User: An arginine juts from one edge of a largely helical site on this target, a DUF3293 domain-containing protein from Idiomarina. The binder is a nanobody, numbered sequentially along its chain.

Target: MDKQLMQAYQATNYVIDTQPPVTVRIGQSARALLKSATAIRSLSIITGYNPRSHRVSDAVNAAAHQRLRTAIHAVPGADIMATSVAQDPNQQWPDERGFLVANLSMEALSVLARGFDQHAVVWMPAPEFIAEVVVVDSSIA

Starting nanobody: EVQLVESGGGLVQAGGSLRLSCVASGITSKDPFTAWYRQPPGNERDWVATIILGMTKYADSVKGRFTVSRDNAKNTLYLQMNSLEPEDTATYYCWDILLDIWGQGTLVTVSS

Predicted complex (target, then binder):
Amino acid sequence: MDKQLMQAYQATNYVIDTQPPVTVRIGQSARALLKSATAIRSLSIITGYNPRSHRVSDAVNAAAHQRLRTAIHAVPGADIMATSVAQDPNQQWPDERGFLVANLSMEALSVLARGFDQHAVVWMPAPEFIAEVVVVDSSIA
Amino acid sequence: EVQLVESGGGLVQAGGSLRLSCVASGITSKDPFTAWYRQPPGNERDWVATIILGMTKYADSVKGRFTVSRDNAKNTLYLQMNSLEPEDTATYYCWDILLDIWGQGTLVTVSS
């Protein structure tokens, strides 16, 4: 992943569809999302939008979004906590919808990201839940 | 292109067992994320079981009776179905969740 793409992830606002909305930024703790504190081992943010960071149509993105929802529901032990929107603060890139997911292992998260051709995901492990960009290799062979 | 082909269906008496297979040709994923669904006659497809990274998940109606497994060397997904009931009668489909590809299905009929 090139340096400019990593910088774009680091600048992104990840708006979580809670009431009120919570914004997650790389390097900051997401503990505010753990309301009544259950035994949550990790939080992650993942999208199916714009695979390999290339814009595709709204219809293609919507279909990928629903397929990703179905895939996450099928992962043992994982729970979708909310939908998310990744927003470019400079509005140079369109909004990307995704999911805030509790308790995906890094391994399962990587399988999903590769299957949806995503270069990176947001990973927020216990106990601090500090948001970090994790680069995943996507391979289709 | 990737294709999924189910086999192993047939007629079986209640209490019996069957083993379904789903063979994938042209698989490109190292870590397949696959599931079994079934469609009873005149009804919608219902989820049965999922396997990813060796982890499995089952619908309540089949838990304890069905076992999903995978042989990566053969690119084959299996569903072992024990203690079959007439309500298990359906066409069984395998689905590769990441590629969004379905097989053509195999019919299982459980007689009372």

How do they meet?

Expert: All structures and binding changes here are computed by a model, not measured. The nanobody's CDR1 and CDR2 loops cover target Ala71, Ala74, Val75, Pro76, Ala108 and Val111. CDR3 reaches that arginine, Arg67, while binder Asp31 pairs with target Arg114.

User: Suppose someone swaps in Thr28Val + Thr34Gln. Is that an upgrade for binding?

Expert: Yes, a predicted upgrade, and this mutant becomes the template, the base for further mutations. Neither CDR1 position steadily touches the target, before or after. Binder Asp100 gains a salt bridge to target Arg67, so any benefit seems indirect and can't be assigned to either mutation.

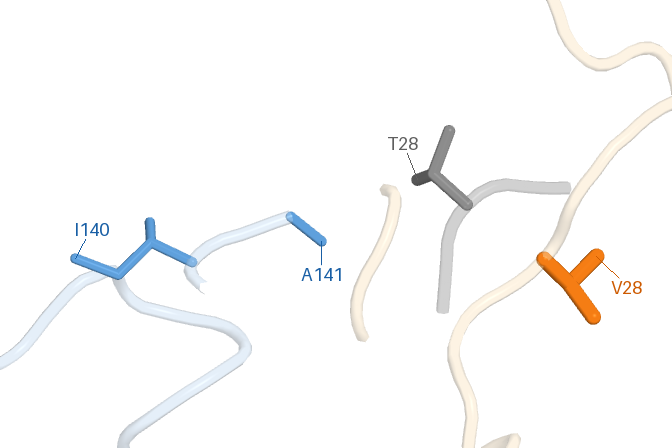
Thr28Val with target Ile140 and Ala141, the old side chain gray, the new one orange and the target's residues blue. The close-ups each come from a single predicted structure, whose polar contacts are dashed; the description keeps to bonds found in a majority of the models.

User: Rate Ile52Val + Leu98Thr as positive, negative or null for affinity.

Expert: Negative, by prediction. In CDR2, Ile52 rests against target Pro76 and Val111, but valine only grazes Pro76. In CDR3, threonine barely reaches target Val111 and Gly115, which Leu98 covers. Both shorter side chains probably bury less nonpolar surface.

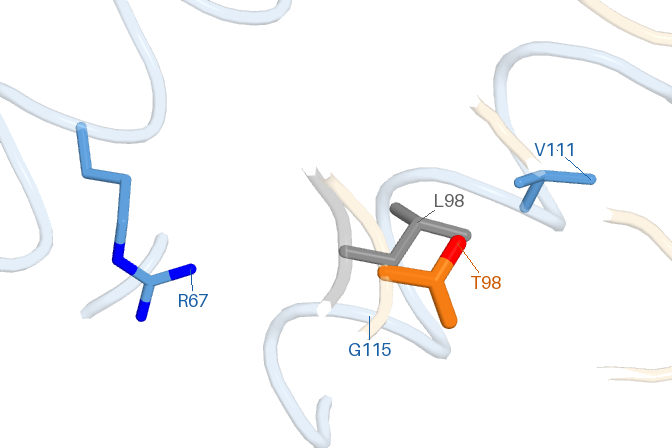
Leu98Thr with target Arg67, Val111 and Gly115.

User: Is Phe33Leu worth pursuing for binding?

Expert: Yes, it is predicted to bind better and becomes the template. The CDR1 phenylalanine touches target Ala71, Ala74, Val75 and Leu112. Leucine keeps only the alanines, binder Ile52 picks up Val75, and Asp100 loses its salt bridge. The contacts don't readily explain the gain, though a smaller hydrophobe may let the loops settle better.

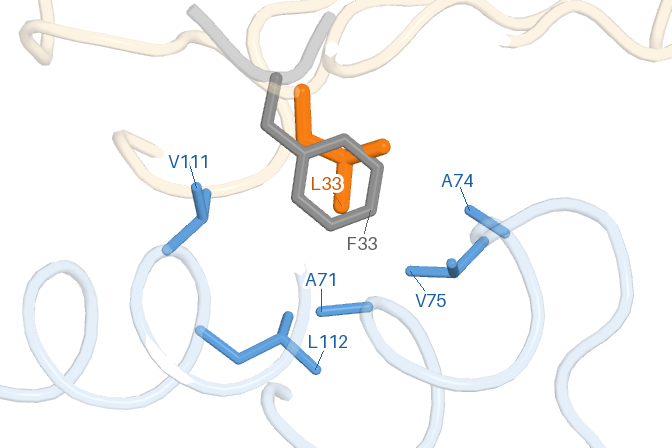
Phe33Leu with target Ala71, Ala74, Val75, Val111 and Leu112.

User: Tell me whether Asp31Ile + Thr50Leu + Met55Tyr affects binding.

Expert: It seems to: predicted binding weakens sharply. In the template, Asp31 pairs with target Arg114, while Thr50 and Met55 in CDR2 touch target Ala74 and Pro76. The mutant has no reliable placement, so lost charge and added bulk are only suspects.

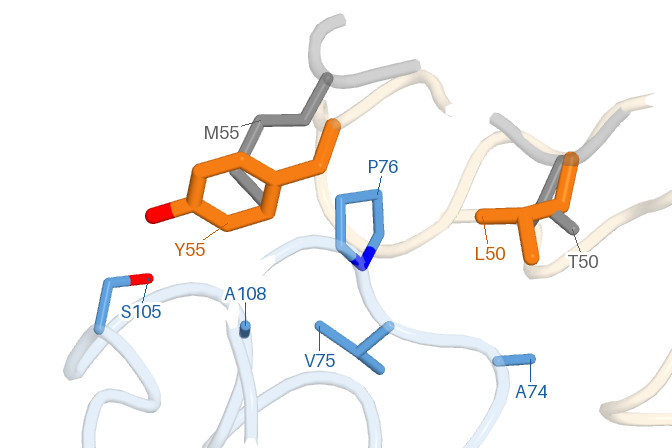
Met55Tyr and Thr50Leu laid onto the template's pose, with target Ala74, Val75 and Pro76.

User: Does the nanobody bind better with Asp31Tyr + Leu53Phe + Leu98Pro?

Expert: No, far worse in the model. Tyr31 keeps target Val111 but forfeits the Arg114 salt bridge, and Phe53 in CDR2 loses target Ala108. Pro98 retains the backbone hydrogen bond to target Arg67 and adds Phe116. Binder Ile52 also leaves Val75 and Val111, suggesting that the new rings disturb the fit.

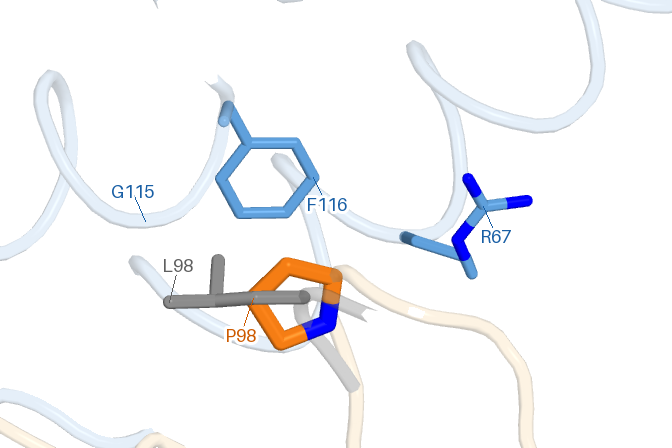
Leu98Pro, with the old binder laid onto the new pose, beside target Arg67, Gly115 and Phe116.

User: Would Ile52Ala be an upgrade?

Expert: No, a large predicted downgrade. Isoleucine spans target Val75, Pro76 and Val111, whereas alanine just brushes Pro76. Binder Leu53 loses Val111, and Asp31 ends up near the like-charged target Glu107. Renewed polar contacts with Arg67 don't compensate, so hydrophobic bulk here appears central.

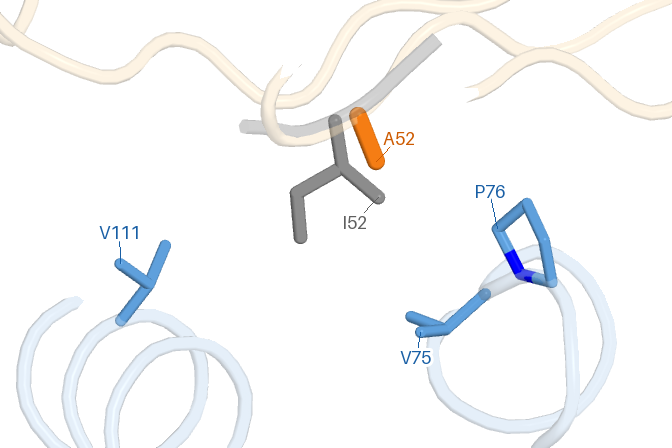
Ile52Ala with target Val75, Pro76 and Val111.

User: How does Val28Thr + Pro32Lys + Gly54Ser rate for affinity?

Expert: Positive, the model says, making this the template, with the original Thr28 restored. None of the three positions has a steady contact beforehand. Afterward, Lys32 skims target Val111 and binder Ile52 gains target Ala108. Exchanging proline and glycine may reshape the loops, but no single mutation can take credit.

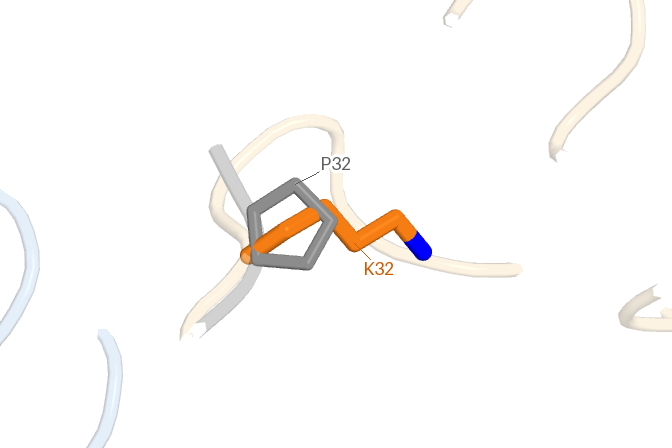
Pro32Lys, with no target residue close enough to draw.

User: Is Leu53Ser + Thr56Asn worth pursuing?

Expert: No, it is expected to bind much worse. Leu53 lies across target Glu107, Ala108 and Val111, while serine keeps only Glu107. Asn56 gives up threonine's faint touch on target Pro76. The nanobody shifts, and its Leu33 leaves Ala71 and Ala74, plausibly because a hydrophobic support is gone.

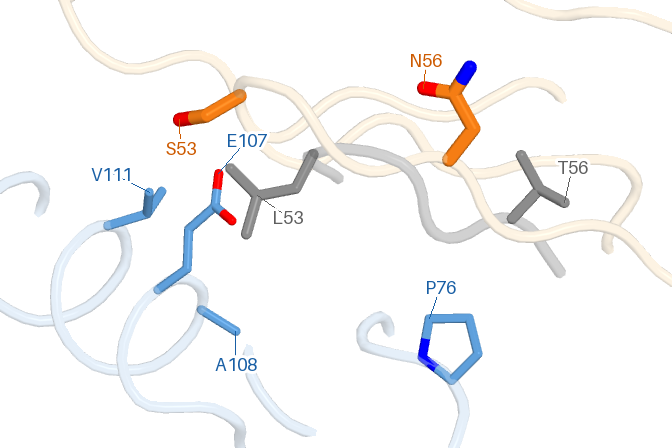
Leu53Ser and Thr56Asn with target Pro76, Glu107, Ala108 and Val111.

User: Does Lys30Asp + Leu98Gly + Asp100Asn affect binding?

Expert: It seems to: computed binding drops steeply. Position 30 has no steady contact either way. Gly98 loses leucine's backbone hydrogen bond to target Arg67 and most of its contact with Gly115. Neutral Asn100 touches Arg67 but can't form the salt bridge the template has at this point. The CDR3 losses are the likelier cause.

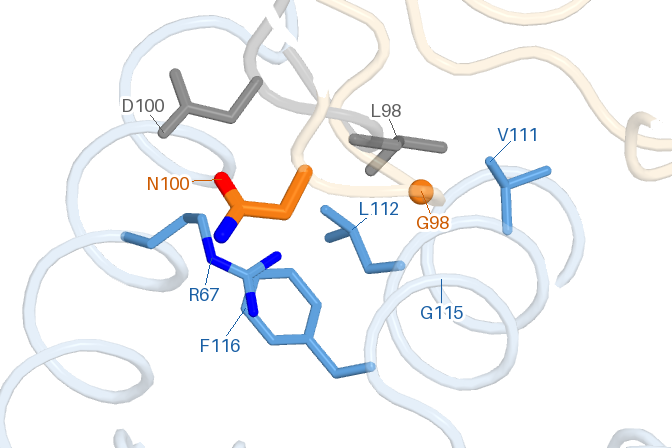
Leu98Gly and Asp100Asn with target Arg67, Val111 and Gly115.

User: Is binding better with Ile97Val + Leu98Asp + Asp100Tyr?

Expert: No, it is predicted to be far worse. The pose shifts, and Val97 trades target Ala71 for Phe116 and a backbone hydrogen bond to Arg67. Asp98 hardly reaches Arg67 or Gly115, and Tyr100 touches Arg67 without a salt bridge. Moving the acid apparently can't replace the original arrangement.

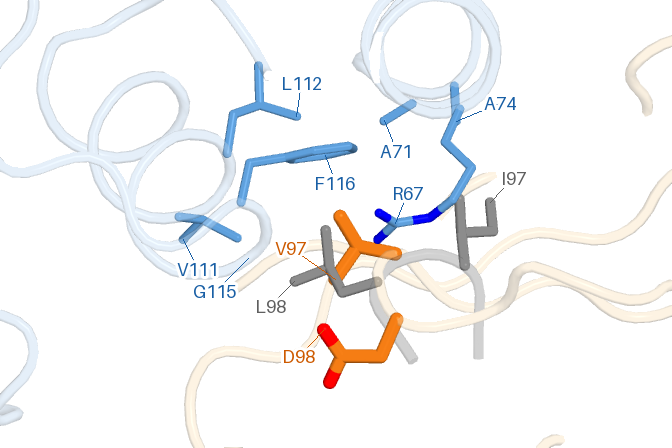
Ile97Val and Leu98Asp with target Arg67, Ala71, Gly115 and Phe116.

User: Suppose Ile52Arg + Leu53Asn goes in. Is that an upgrade?

Expert: No, a major downgrade in the prediction. The original pair covers target Val75, Glu107, Ala108 and Val111, and the mutant finds no dependable pose. Burying charged and polar groups against mostly nonpolar surface is probably costly.

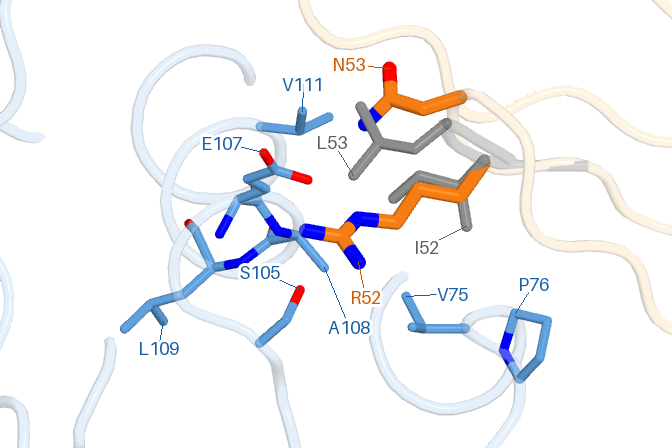
Ile52Arg and Leu53Asn laid onto the template's pose, with target Val75, Glu107, Ala108 and Val111.

User: Rate Leu33Asn for affinity.

Expert: Strongly negative, as modelled. Leucine now sits on target Ala71, Ala74 and Val75, and with asparagine no convincing complex emerges. The two are similar in size, so polarity is the likely problem: those target side chains offer an amide no hydrogen bonds.

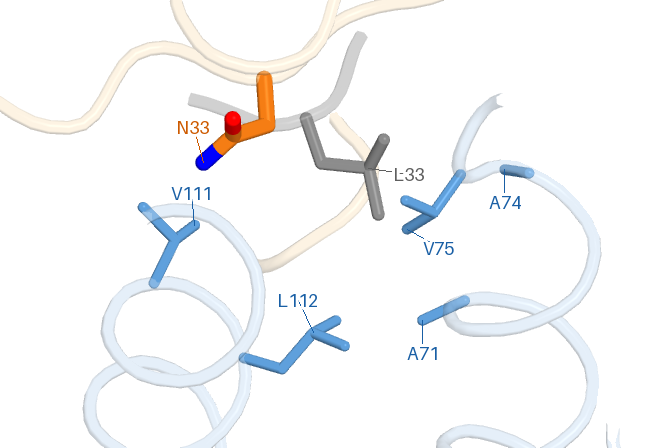
Leu33Asn with target Ala71, Ala74, Val75, Val111 and Leu112.

User: Is Lys30Asn + Ile52Leu + Leu53Lys worth pursuing?

Expert: No, its predicted binding is much worse. Position 30 stays out of steady contact, and Leu52 keeps target Ala108 and Val111 but loses Val75. Lys53 gains a salt bridge to target Glu107 while giving up Ala108 and Val111. The charge pair seemingly can't repay the lost packing.

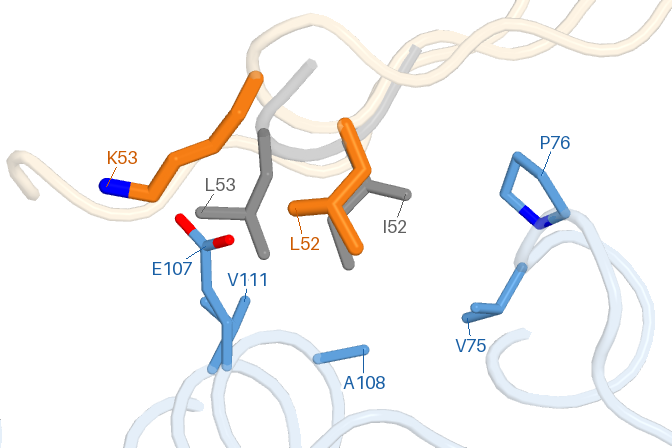
Ile52Leu and Leu53Lys with target Val75, Glu107, Ala108 and Val111.

User: Tell me whether Leu33Ile + Gln34Met + Met55Leu affects binding.

Expert: It appears to: modelled binding weakens greatly. Ile33 holds target Ala71 but loses Ala74 and Val75. Position 34 still has no steady contact, and Leu55 keeps target Pro76. Binder Ile52 and Leu53 both lose Ala108. Isoleucine's branching near the backbone may fit poorly, though this mutant doesn't isolate it.

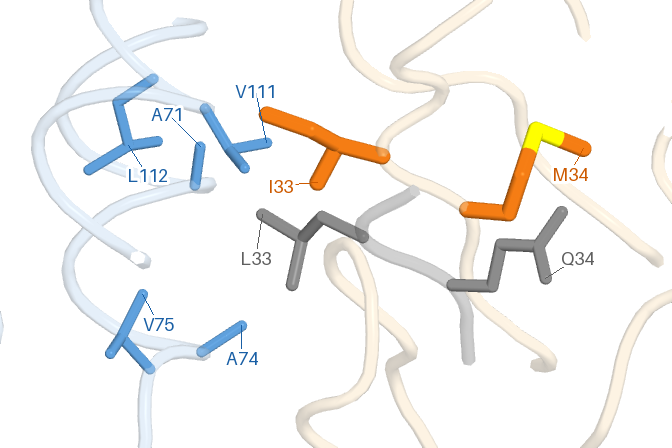
Leu33Ile and Gln34Met with target Ala71, Ala74 and Val75.

User: Does the nanobody bind better with Leu53Lys alone?

Expert: No, worse by prediction. Lysine still lies along target Glu107 and Val111, but it loses Ala108, forms no salt bridge and brings its positive charge near target Arg114. Binder Met55 also leaves Pro76. With or without a salt bridge, lysine seems a poorer match than leucine.

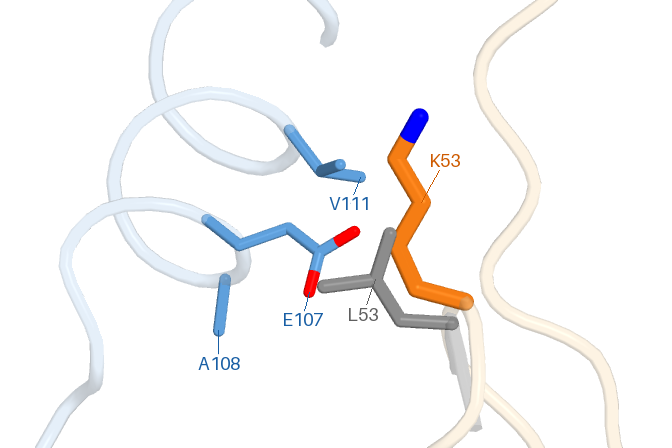
Leu53Lys with target Glu107, Ala108 and Val111.

User: Which design comes out best?

Expert: The template carrying Pro32Lys + Phe33Leu + Thr34Gln + Gly54Ser. It is predicted to bind far better than the starting nanobody, with a confidently modelled interface.

Its sequence: EVQLVESGGGLVQAGGSLRLSCVASGITSKDKLQAWYRQPPGNERDWVATIILSMTKYADSVKGRFTVSRDNAKNTLYLQMNSLEPEDTATYYCWDILLDIWGQGTLVTVSS

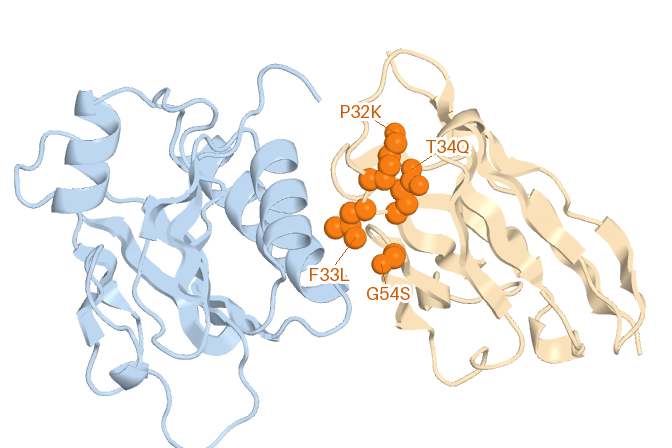
The whole final complex, target pale blue and binder pale orange, with side chains that differ from the start as orange spheres.

User: What does this target want from a binder?

Expert: The predictions favor a hydrophobic center with charge pairs at the rim. Binder position 33 prefers leucine, over phenylalanine or asparagine, against target Ala71, Ala74 and Val75. Binder Ile52 and Leu53 supply the nonpolar bulk over target Val75, Ala108 and Val111.

On evidence from combined mutations only, the predictions also favor keeping binder Leu98 against target Gly115, with Asp31 and Asp100 facing target Arg114 and Arg67. They argue against shrinking position 52, putting polar or charged side chains at 33, 52 or 53, and trading central packing for a salt bridge to target Glu107.